Side-chain replacements in a nanobody against a Bacillota glycosyltransferase

The starting design is a nanobody that sits against a glycosyltransferase from Bacillota, using its three CDR loops and part of its framework.

Target sequence, possibly a single domain of the enzyme: MKMEKTISKPKILIVHNYYQIPGGEDTVVANETKLLKQKGHEVVFYSRNNSELKDLNLFQKLCLPFTTVFSIKTYREVKEVIKKQNIDIVHVHNTLNLISPSVYYAAFACKVPVVQTIHNFRMLCPAATFYRNGNICEDCTSKGLKCAIKYSCYRQSKLQTIACVVTLKLHRFFGTYKKLNYICLTEFNMLKLLELNKGKKKIIDPEKVFIKPNFINIE

Starting nanobody: QVQLVETGGGLVQPGGSLRLSCTASGYTNDLTRLNWVRQAPGKGLEWLSGIRELSGRIYYVDSVKGRFTISRDNAKNTLYLQMNSLQPDDTAVYFCARVFFIIFEIPRAYWGQGTQVTVSS

Backbone model:
């Protein structure tokens, strides 16, 4: 207890990509930011908003599938923020569509740990819900991510779903997700996330998965 | 499973130097800081220095900057504190501590047993 109060708290960079239509994730991000500040953390914010997609010129729109997978803009900007602001932990919420997983690589280059909050099932299911046409759908975990393209699971758009699927497949292949720490909302969400490890290759490091409601009083 | 053992304490004259060692075993991750903390007789805990597990970023309380140096040897799982220009008010039990910062949670702390440092003529 005394130790807690005498050790400087990590300086946190919160990273969030807002959807065009506000959702429950945005409220969670705001409340978590407030809680971190109340607990004594210095907080810096890096965000992109998908409303920016409306302002893209033709060249930028043609590049969008590639920048959804890896945004050079995000990589450079986040690296600069981490270095100039002396960031200790990068806390990521949403990376679609503009931030991309390049934020993780900016943190890796600066040797700063990444904590990814799991708001939904999008790491496994591009629709994020395991739900389609009124029924449970586990096709992307049982049959493969290509099913999502068939069903246009991300924003009812085949093209946007392809970008989501390619992002997931490439970063699963490169081991990006194994390097992250995770905060899940419930034990059920944790067990679902760990289903990524059912194949031959470990996608998630089970030792780096934590449950958010698991606040314990520690001296 | 997580174990921390401090060594290197002892009696030293004012102006002298000591190097403390802490062998840290067991589970750790990239959210961890390794720390030196002391407790003088009849006083509370005083944090002195810390080093981040992944980045190696180092922190000091102002009162020891320039006199104390934290370092570690990852191959040996050993944390060091080099203490120079010791004065009688540096007399304390010195602990190493492994602290996990899981955001939204109260940090978990694992402590060694401590090593006595006595500075006197």
């Amino acid at each position: 207890m005394k130790m807690e109060k005498t050790i400087s708290k990590p300086k946190i960079l919160i990273v969030h990509n807002y959807y065009q239509i506000p959702g429950g994730e945005d409220t969670v991000v705001a409340n978590e930011t407030k809680l971190l500040k109340q607990k004594g953390h210095e907080v810096v914010f890096y965000s992109r908003n998908n409303s920016e997609l409306k302002d893209l010129n033709l060249f930028q729109k043609l590049c969008l599938p590639f920048t959804t997978v890896f945004s050079i803009k995000t990589y450079r900007e986040v690296k600069e923020v981490i270095k100039k602001q002396n960031i200790d932990i990068v806390h990521v919420h949403n990376t679609l569509n503009l931030i991309s997983p390049s934020v993780y690589y900016a943190a890796f280059a600066c040797k700063v740990p990444v904590v990814q909050t799991i708001h939904n099932f999008r790491m496994l299911c591009p629709a994020a819900t395991f739900y389609r046409n009124g029924n449970i759908c586990e096709d992307c975990t049982s049959k493969g991510l290509k099913c999502a393209i068939k069903y246009s699971c991300y924003r009812q758009s085949k093209l946007q779903t392809i970008a989501c699927v390619v992002t997931l497949k490439l970063h699963r292949f490169f081991g990006t997700y194994k390097k992250l720490n995770y905060i899940c909302l419930t034990e059920f969400n944790m067990l679902k996330l760990l289903e990524l490890n059912k194949g031959k290759k470990k996608i998630i490091d089970p030792e780096k998965v934590f449950i958010k409601p698991n606040f314990i009083n520690i001296e | 499973q997580v174990q921390l053992v401090e060594t290197g304490g002892g009696l030293v004259q004012p102006g002298g130097s000591l190097r403390l060692s802490c062998t840290a075993s067991g589970y750790t991750n990239d959210l961890t800081r390794l720390n030196w903390v002391r407790q003088a007789p009849g006083k509370g805990l005083e944090w002195l220095s810390g080093i981040r597990e992944l980045s190696g970023r180092i922190y000091y309380v102002d009162s020891v900057k320039g006199r104390f140096t934290i370092s570690r040897d990852n191959a040996k799982n050993t944390l060091y504190l080099q203490m120079n220009s010791l004065q009688p008010d540096d007399t304390a039990v010195y602990f190493c501590a492994r602290v996990f910062f899981i955001i939204f949670e109260i940090p978990r702390a694992y402590w060694g047993q401590g090593t006595q440092v006595t500075v006197s003529s």

Nothing here has been assayed: all structures and effects on binding are a model's predictions. Residues are numbered sequentially along each chain, not by an antibody scheme.

In CDR3, I103 and F104 reach a largely hydrophobic surface that includes target I12, L36, H91, V115 and I183. CDR1 lies against target P113 and N181, CDR2 gathers polar side chains around target D88, and the framework meets the target's N-terminal segment. Each variant is made from, and compared with, the best design so far, called the incumbent. Replacements always refer to the nanobody.

1. R33V/R57L exchanges two arginines for aliphatic residues. R33 hydrogen-bonds to the backbone of target S8, while R57 bonds to the backbone of target N86 and forms a salt bridge with target D88. Predicted binding is reduced, and the starting design stays. The variant has no reliable pose, but neither new side chain can make those polar bonds, a likely reason for the decline.

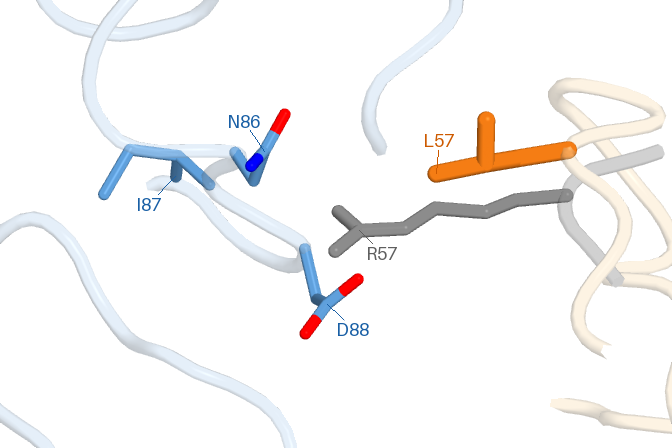
R57L beside target N86, I87 and D88, with the old side chain in gray, the new one in orange and target residues in blue. Throughout, dashed lines are the polar contacts of just the one model drawn; some don't hold up in repeat predictions, and the text doesn't count them.

2. L31F/F104T alters L31, which rests on target P113, V115 and N181, and F104, which lies among target residues including L35, L36, H91 and I183. This is a poorer predicted binder and is set aside. Its placement is uncertain. Threonine is probably too small and polar to stand in for the ring, and phenylalanine may crowd position 31.

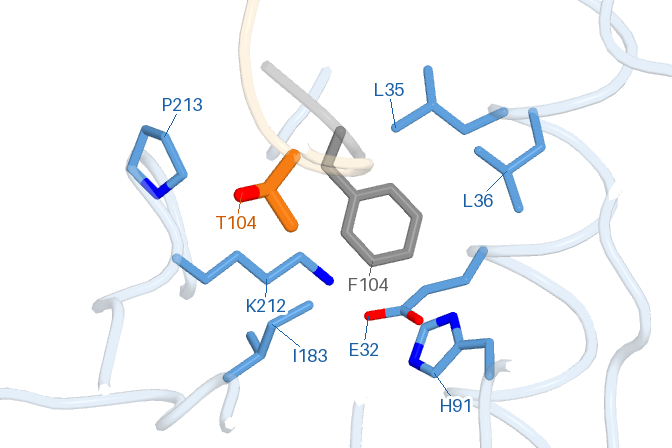
F104T among target E32, L35, L36, H91 and I183.

3. S55D/R108F replaces a serine that touches target K111 and an arginine with no lasting contact. The pair is expected to reduce affinity and is dropped. No dependable pose emerges. An aspartate near a lysine looks attractive, but an exposed charge pair may not repay the cost of shedding water, and R108F could also contribute.

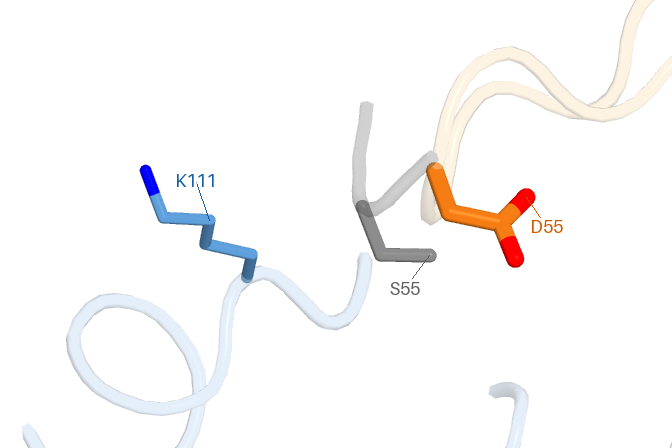
S55D next to target K111.

4. Y27P/L54I removes a tyrosine hydrogen-bonded to the backbone of target E207 and reshapes a leucine lying on target K111, V112 and P113. Predicted binding is essentially unchanged, so the incumbent remains. Neither new residue holds a steady contact. Nearby adjustments may compensate: nanobody S55 bonds to the backbone of target K111, and nanobody R33 trades its bond to target S8 for a salt bridge with target D88.

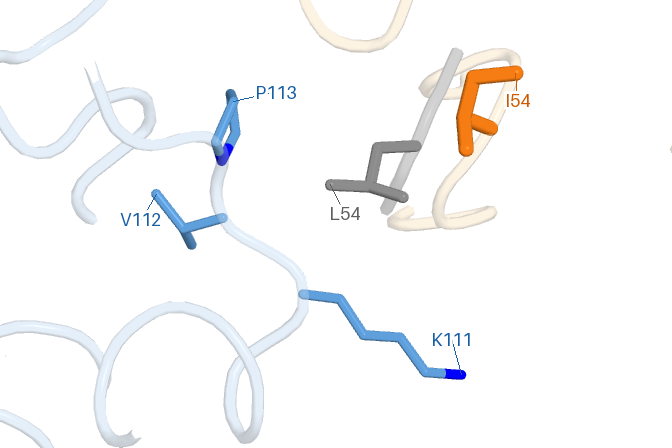
L54I beside target K111, V112 and P113.

5. F101S/I102L changes F101, which touches target I7 and P10, and I102, which touches target F210. The variant is a comparable predicted binder and is not adopted. S101 makes no persistent contact, but L102 still meets target F210, now joined by nanobody F100, and nanobody R52 gains a salt bridge with target D88. The ring at 101 appears dispensable in this setting.

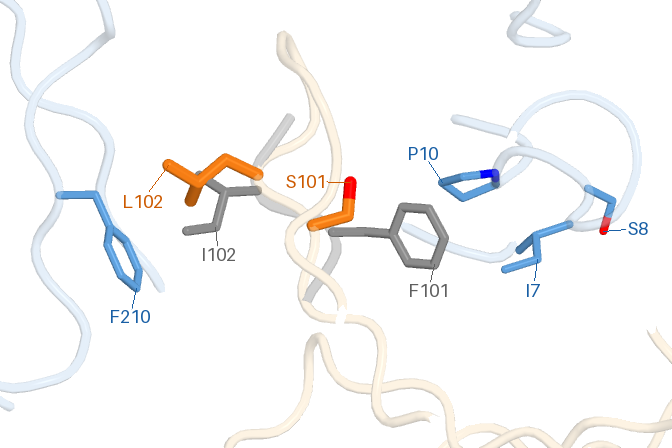
F101S/I102L with target I7, S8, P10 and F210.

6. F101Y/F104G adds a hydroxyl to the ring beside target I7 and P10 and deletes the side chain that reaches target L36, H91 and I183. The modelled interface deteriorates, and the incumbent stands. Although the variant cannot be placed with confidence, the parallel with F104T suggests that position 104 needs hydrophobic bulk.

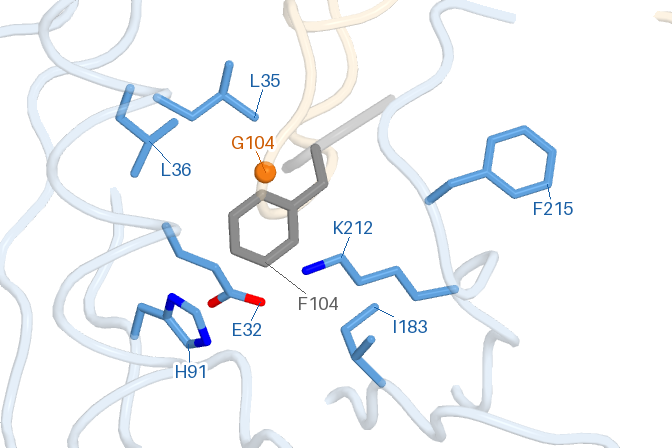
F104G among target L35, L36, H91, I183 and F215.

7. E105H/P107Y replaces two lightly engaged residues: E105 grazes target I211, and P107 grazes target E4 and K9. Predicted binding is improved, and this variant becomes the incumbent. H105 hydrogen-bonds to target K9 and lies against K9 and K39, whereas Y107 only brushes target M3. Nanobody I106 gains target P213, while F104 loses target L36 and H91. Either the histidine contacts or a loop freed from proline could underlie the gain.

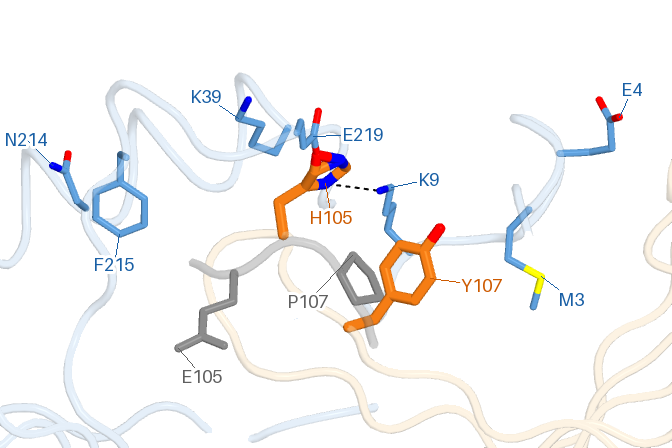
E105H/P107Y with target M3, E4, K9 and K39.

8. N29V/Y59K changes an asparagine that skims target F210 and a tyrosine that hydrogen-bonds to target D88. The result is a much poorer predicted binder, which is discarded. Its contacts cannot be assigned reliably. Lysine could in principle pair with the aspartate, so the loss may reflect a need for tyrosine's rigidly positioned hydroxyl, or an effect of valine on the shape of CDR1.

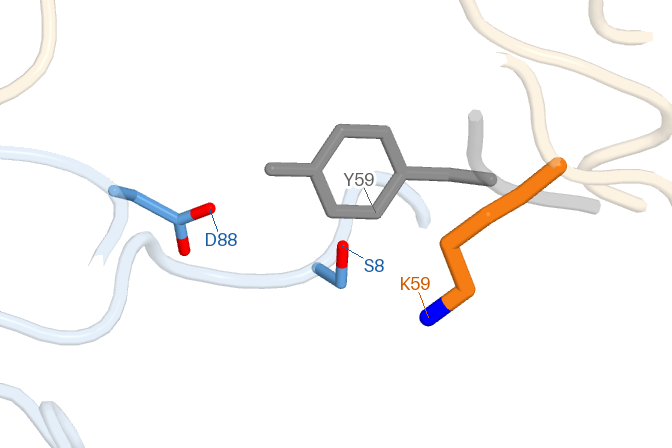
Y59K near target S8 and D88.

9. I106E/R108Y replaces an isoleucine resting on target P213 and an arginine that still has no steady partner. Predicted binding is reduced, and neither replacement is kept. No clear pose is found. A carboxylate probably suits the nonpolar proline ring poorly, although both variants with an aromatic residue at 108 have now lost ground.

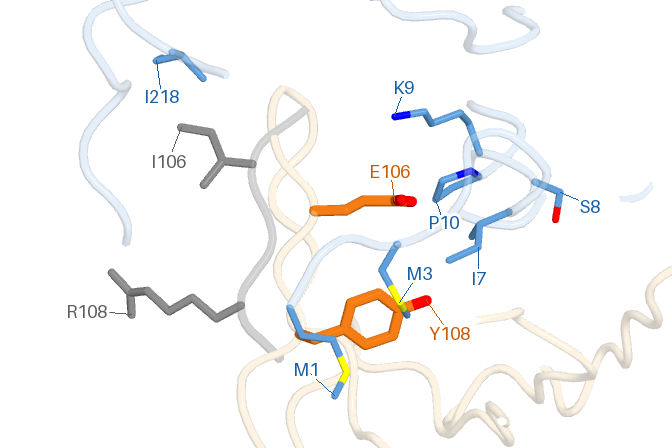
I106E/R108Y laid onto the earlier design's pose, near target M1, M3, I7, K9 and I218.

10. D30P/R57G alters D30, which touches target P113 and hydrogen-bonds to target N181, and R57, the partner of target N86 and D88. The modelled interface deteriorates sharply, leaving the incumbent in place. The variant has no trustworthy pose. Removing polar anchors from two loops is a plausible cause, and proline and glycine may also disturb the loop backbones.

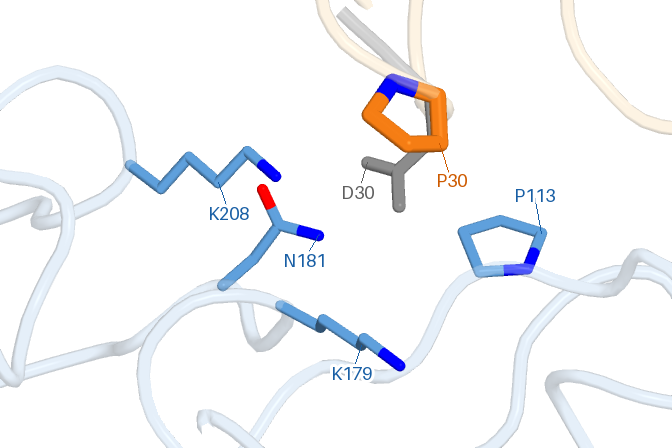
D30P beside target P113, K179, N181 and K208.

11. L31H/Y59D replaces the leucine on target P113, V115 and N181 and the tyrosine bonded to target D88. It is expected to reduce affinity greatly and is rejected. With the pose unresolved, chemistry suggests two causes: histidine brings polarity to a mostly nonpolar patch, and aspartate puts a negative charge near the target's carboxylate.

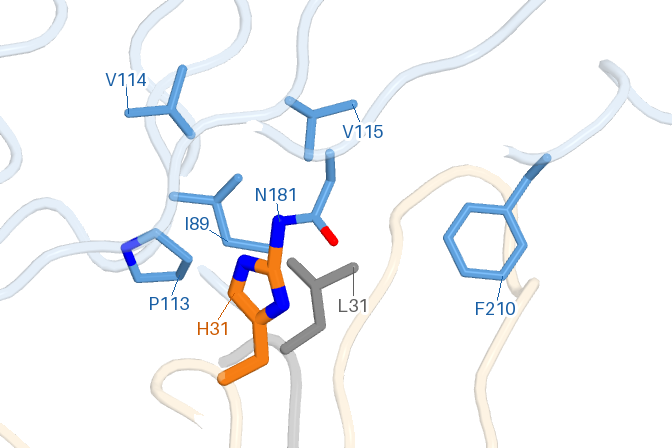
L31H among target I89, P113, V115 and N181.

12. F101L/F104M exchanges two rings for flexible hydrophobic chains. In the incumbent, F101 touches target I7 and P10, and F104 touches target E32, L35, I183 and K212. Predicted binding is about the same, and both phenylalanines stay. L101 only grazes target I89, but M104 settles against target I12, L36, H91, V115 and I183, while some neighbouring CDR3 contacts are lost. Methionine seems to supply the nonpolar bulk that threonine and glycine lack.

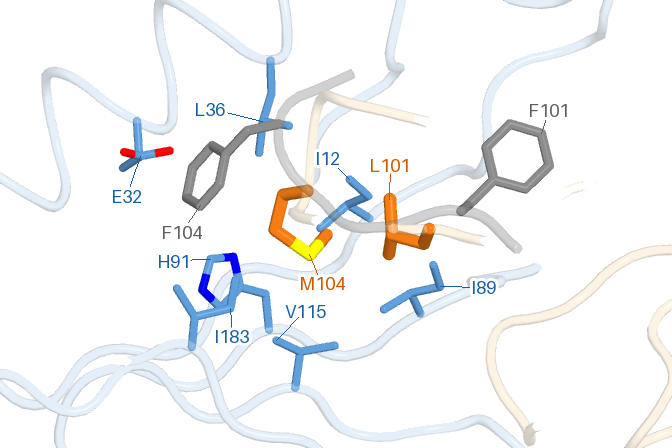
F101L/F104M with target I12, L36, I89, H91, V115 and I183.

13. Y27L/R57S changes a tyrosine that now scarcely reaches target E207 and the arginine that engages target N86 and D88. This poorer predicted binder is not carried forward, and its position on the target is uncertain. Because the variant containing Y27P holds level, suspicion falls on serine, which is short and cannot form the salt bridge.

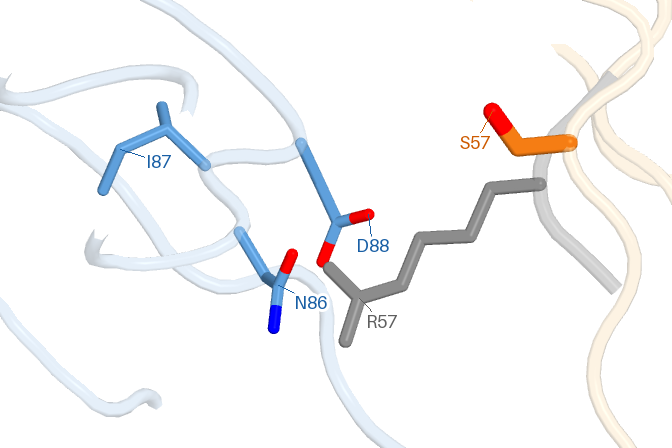
R57S beside target N86, I87 and D88.

14. L54F/Y107P enlarges the leucine on target K111, V112 and P113 and restores proline where tyrosine brushes target M3. Predicted binding is strongly reduced, so the incumbent is retained. There is no convincing pose to inspect. Losing the contacts at 54 is tolerated in variant 4, so crowding by the ring seems likelier than simple loss of packing. Proline may also undo a useful CDR3 conformation.

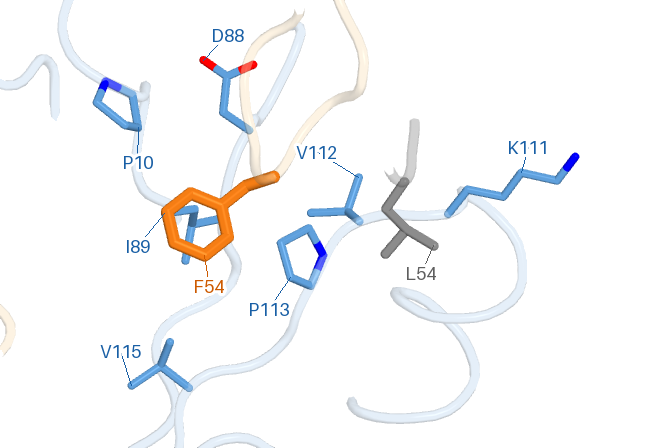
L54F laid onto the earlier design's pose, near target D88, I89, K111, V112 and P113.

15. R52W/H105E replaces R52, now only in glancing contact with target P10 and D88, and returns H105, the partner of target K9 and K39, to glutamate. The modelled interface improves greatly, and the variant becomes the incumbent. W52 lies against target P10, D88 and I89 and hydrogen-bonds to D88, while E105 hardly reaches target K39. Nanobody L31 gains target I89, and R33 gains target I7. Tryptophan is the likelier contributor, since its indole combines a broad nonpolar face with an NH donor, but it is not tested alone.

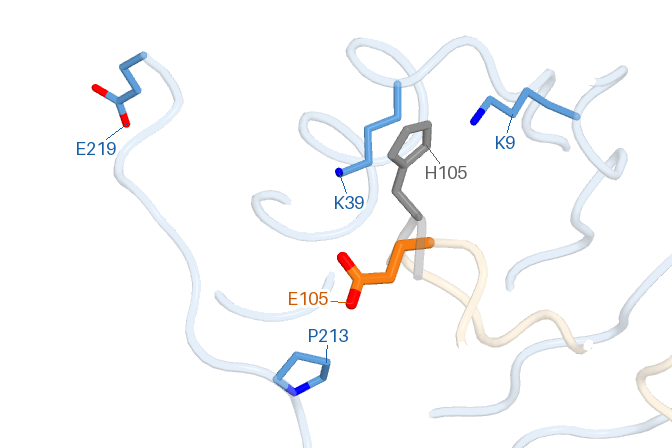
H105E with target K9, K39, P213 and E219.

16. V99L/I103L makes two conservative changes, at V99, which touches target M3 and I7, and I103, which touches target H91, V115 and I183. The pair is expected to enhance affinity and is carried into a new incumbent. L99 keeps only target I7, while L103 retains its predecessor's partners and adds target I12. Nanobody F104 shifts from target E32 and L35 to I12, and F100 gains target F210. Leucine's different branching may fit CDR3 more closely to the target's strands.

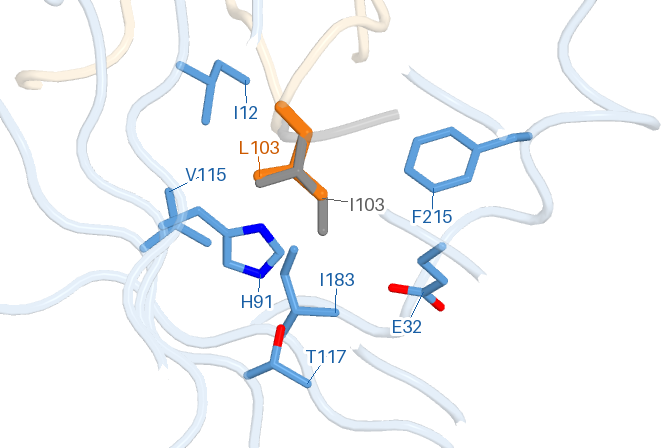
I103L among target I12, H91, V115 and I183.

17. R33H/S55F alters R33, bonded to the backbone of target S8, and S55, whose own backbone hydrogen-bonds to that of target K111. The variant is a far poorer predicted binder and is set aside. No pose is well supported. Histidine may fall short of the arginine's reach, and a phenyl ring may prevent the two backbones from approaching.

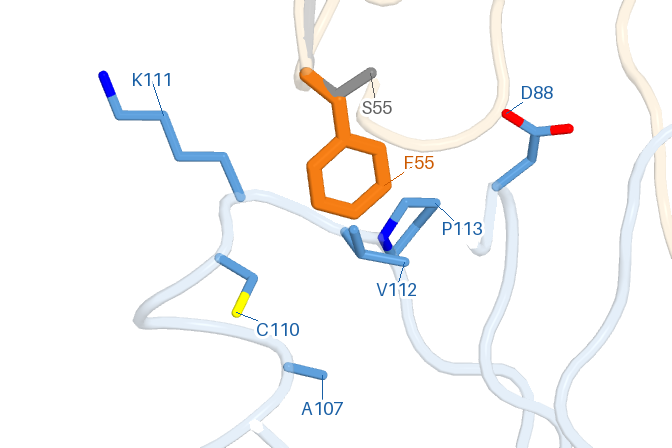
S55F laid onto the earlier design's pose, near target A107, C110, K111 and V112.

18. S55E/E105F replaces the same serine beside target K111, together with E105, which now rests on target F215 close to the like-charged target E219. Predicted binding is greatly reduced, and the incumbent stays. The new contacts cannot be established. Phenylalanine might have been expected to relieve repulsion, so the larger, charged residue at 55 is a reasonable suspect, though the two effects cannot be separated.

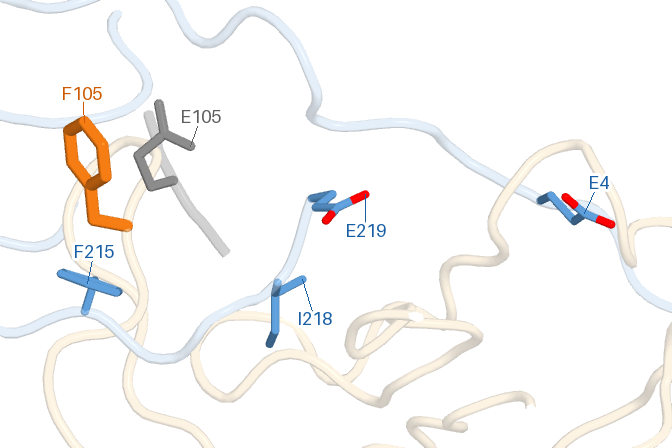
E105F near target E4, F215, I218 and E219.

The best design overall is variant 16, a far better predicted binder than the start, with a confidently modelled interface. It carries R52W/V99L/I103L/P107Y, position 105 having returned to its original glutamate.

Final nanobody: QVQLVETGGGLVQPGGSLRLSCTASGYTNDLTRLNWVRQAPGKGLEWLSGIWELSGRIYYVDSVKGRFTISRDNAKNTLYLQMNSLQPDDTAVYFCARLFFILFEIYRAYWGQGTQVTVSS

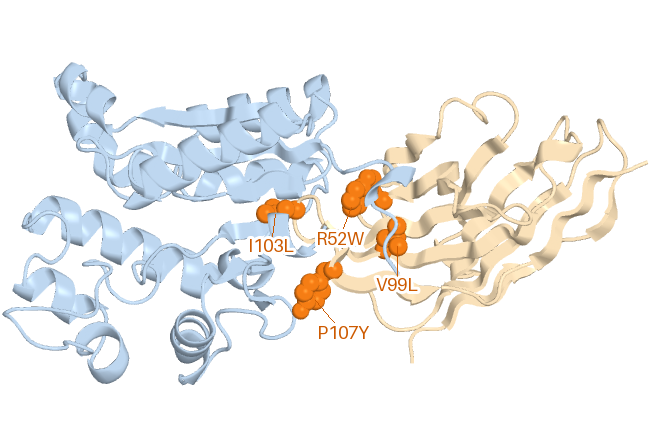
The whole final complex, with the target in pale blue, the nanobody in pale orange and side chains that differ from the start as orange spheres.

The predictions favor a binder that combines hydrophobic packing on the target's strands with well-placed polar bonds to its loops. Because every variant pairs two replacements, the preferences of single positions remain inferences. In CDR3, the favored arrangement has leucine at 103 against target I12, H91, V115 and I183, and a large nonpolar residue at 104, phenylalanine or methionine. Leucine at 99 covers target I7, while F100, I102 and Y107 gather on target F210. Position 101, like 27 in CDR1, appears more forgiving.

Around target D88, the predictions favor tryptophan at 52 for packing and hydrogen bonding, arginine at 57 for the salt bridge, and tyrosine at 59 as a further donor. In CDR1 they favor keeping D30 for target N181 and K208, L31 for the patch around target P113, and R33 for the backbone of target S8. Nonpolar framework residues V37, L45, W47 and W111 cover the target's N-terminal segment.

The replacements to avoid are those that accompany reduced predicted binding: small residues at 104, loss of arginine at 33 or 57, a charge at 59, acidic or bulky residues at 55, and rings at 31 or 54. Proline at 30, glutamate at 106, a return to proline at 107 and aromatic residues at 108 also warrant caution.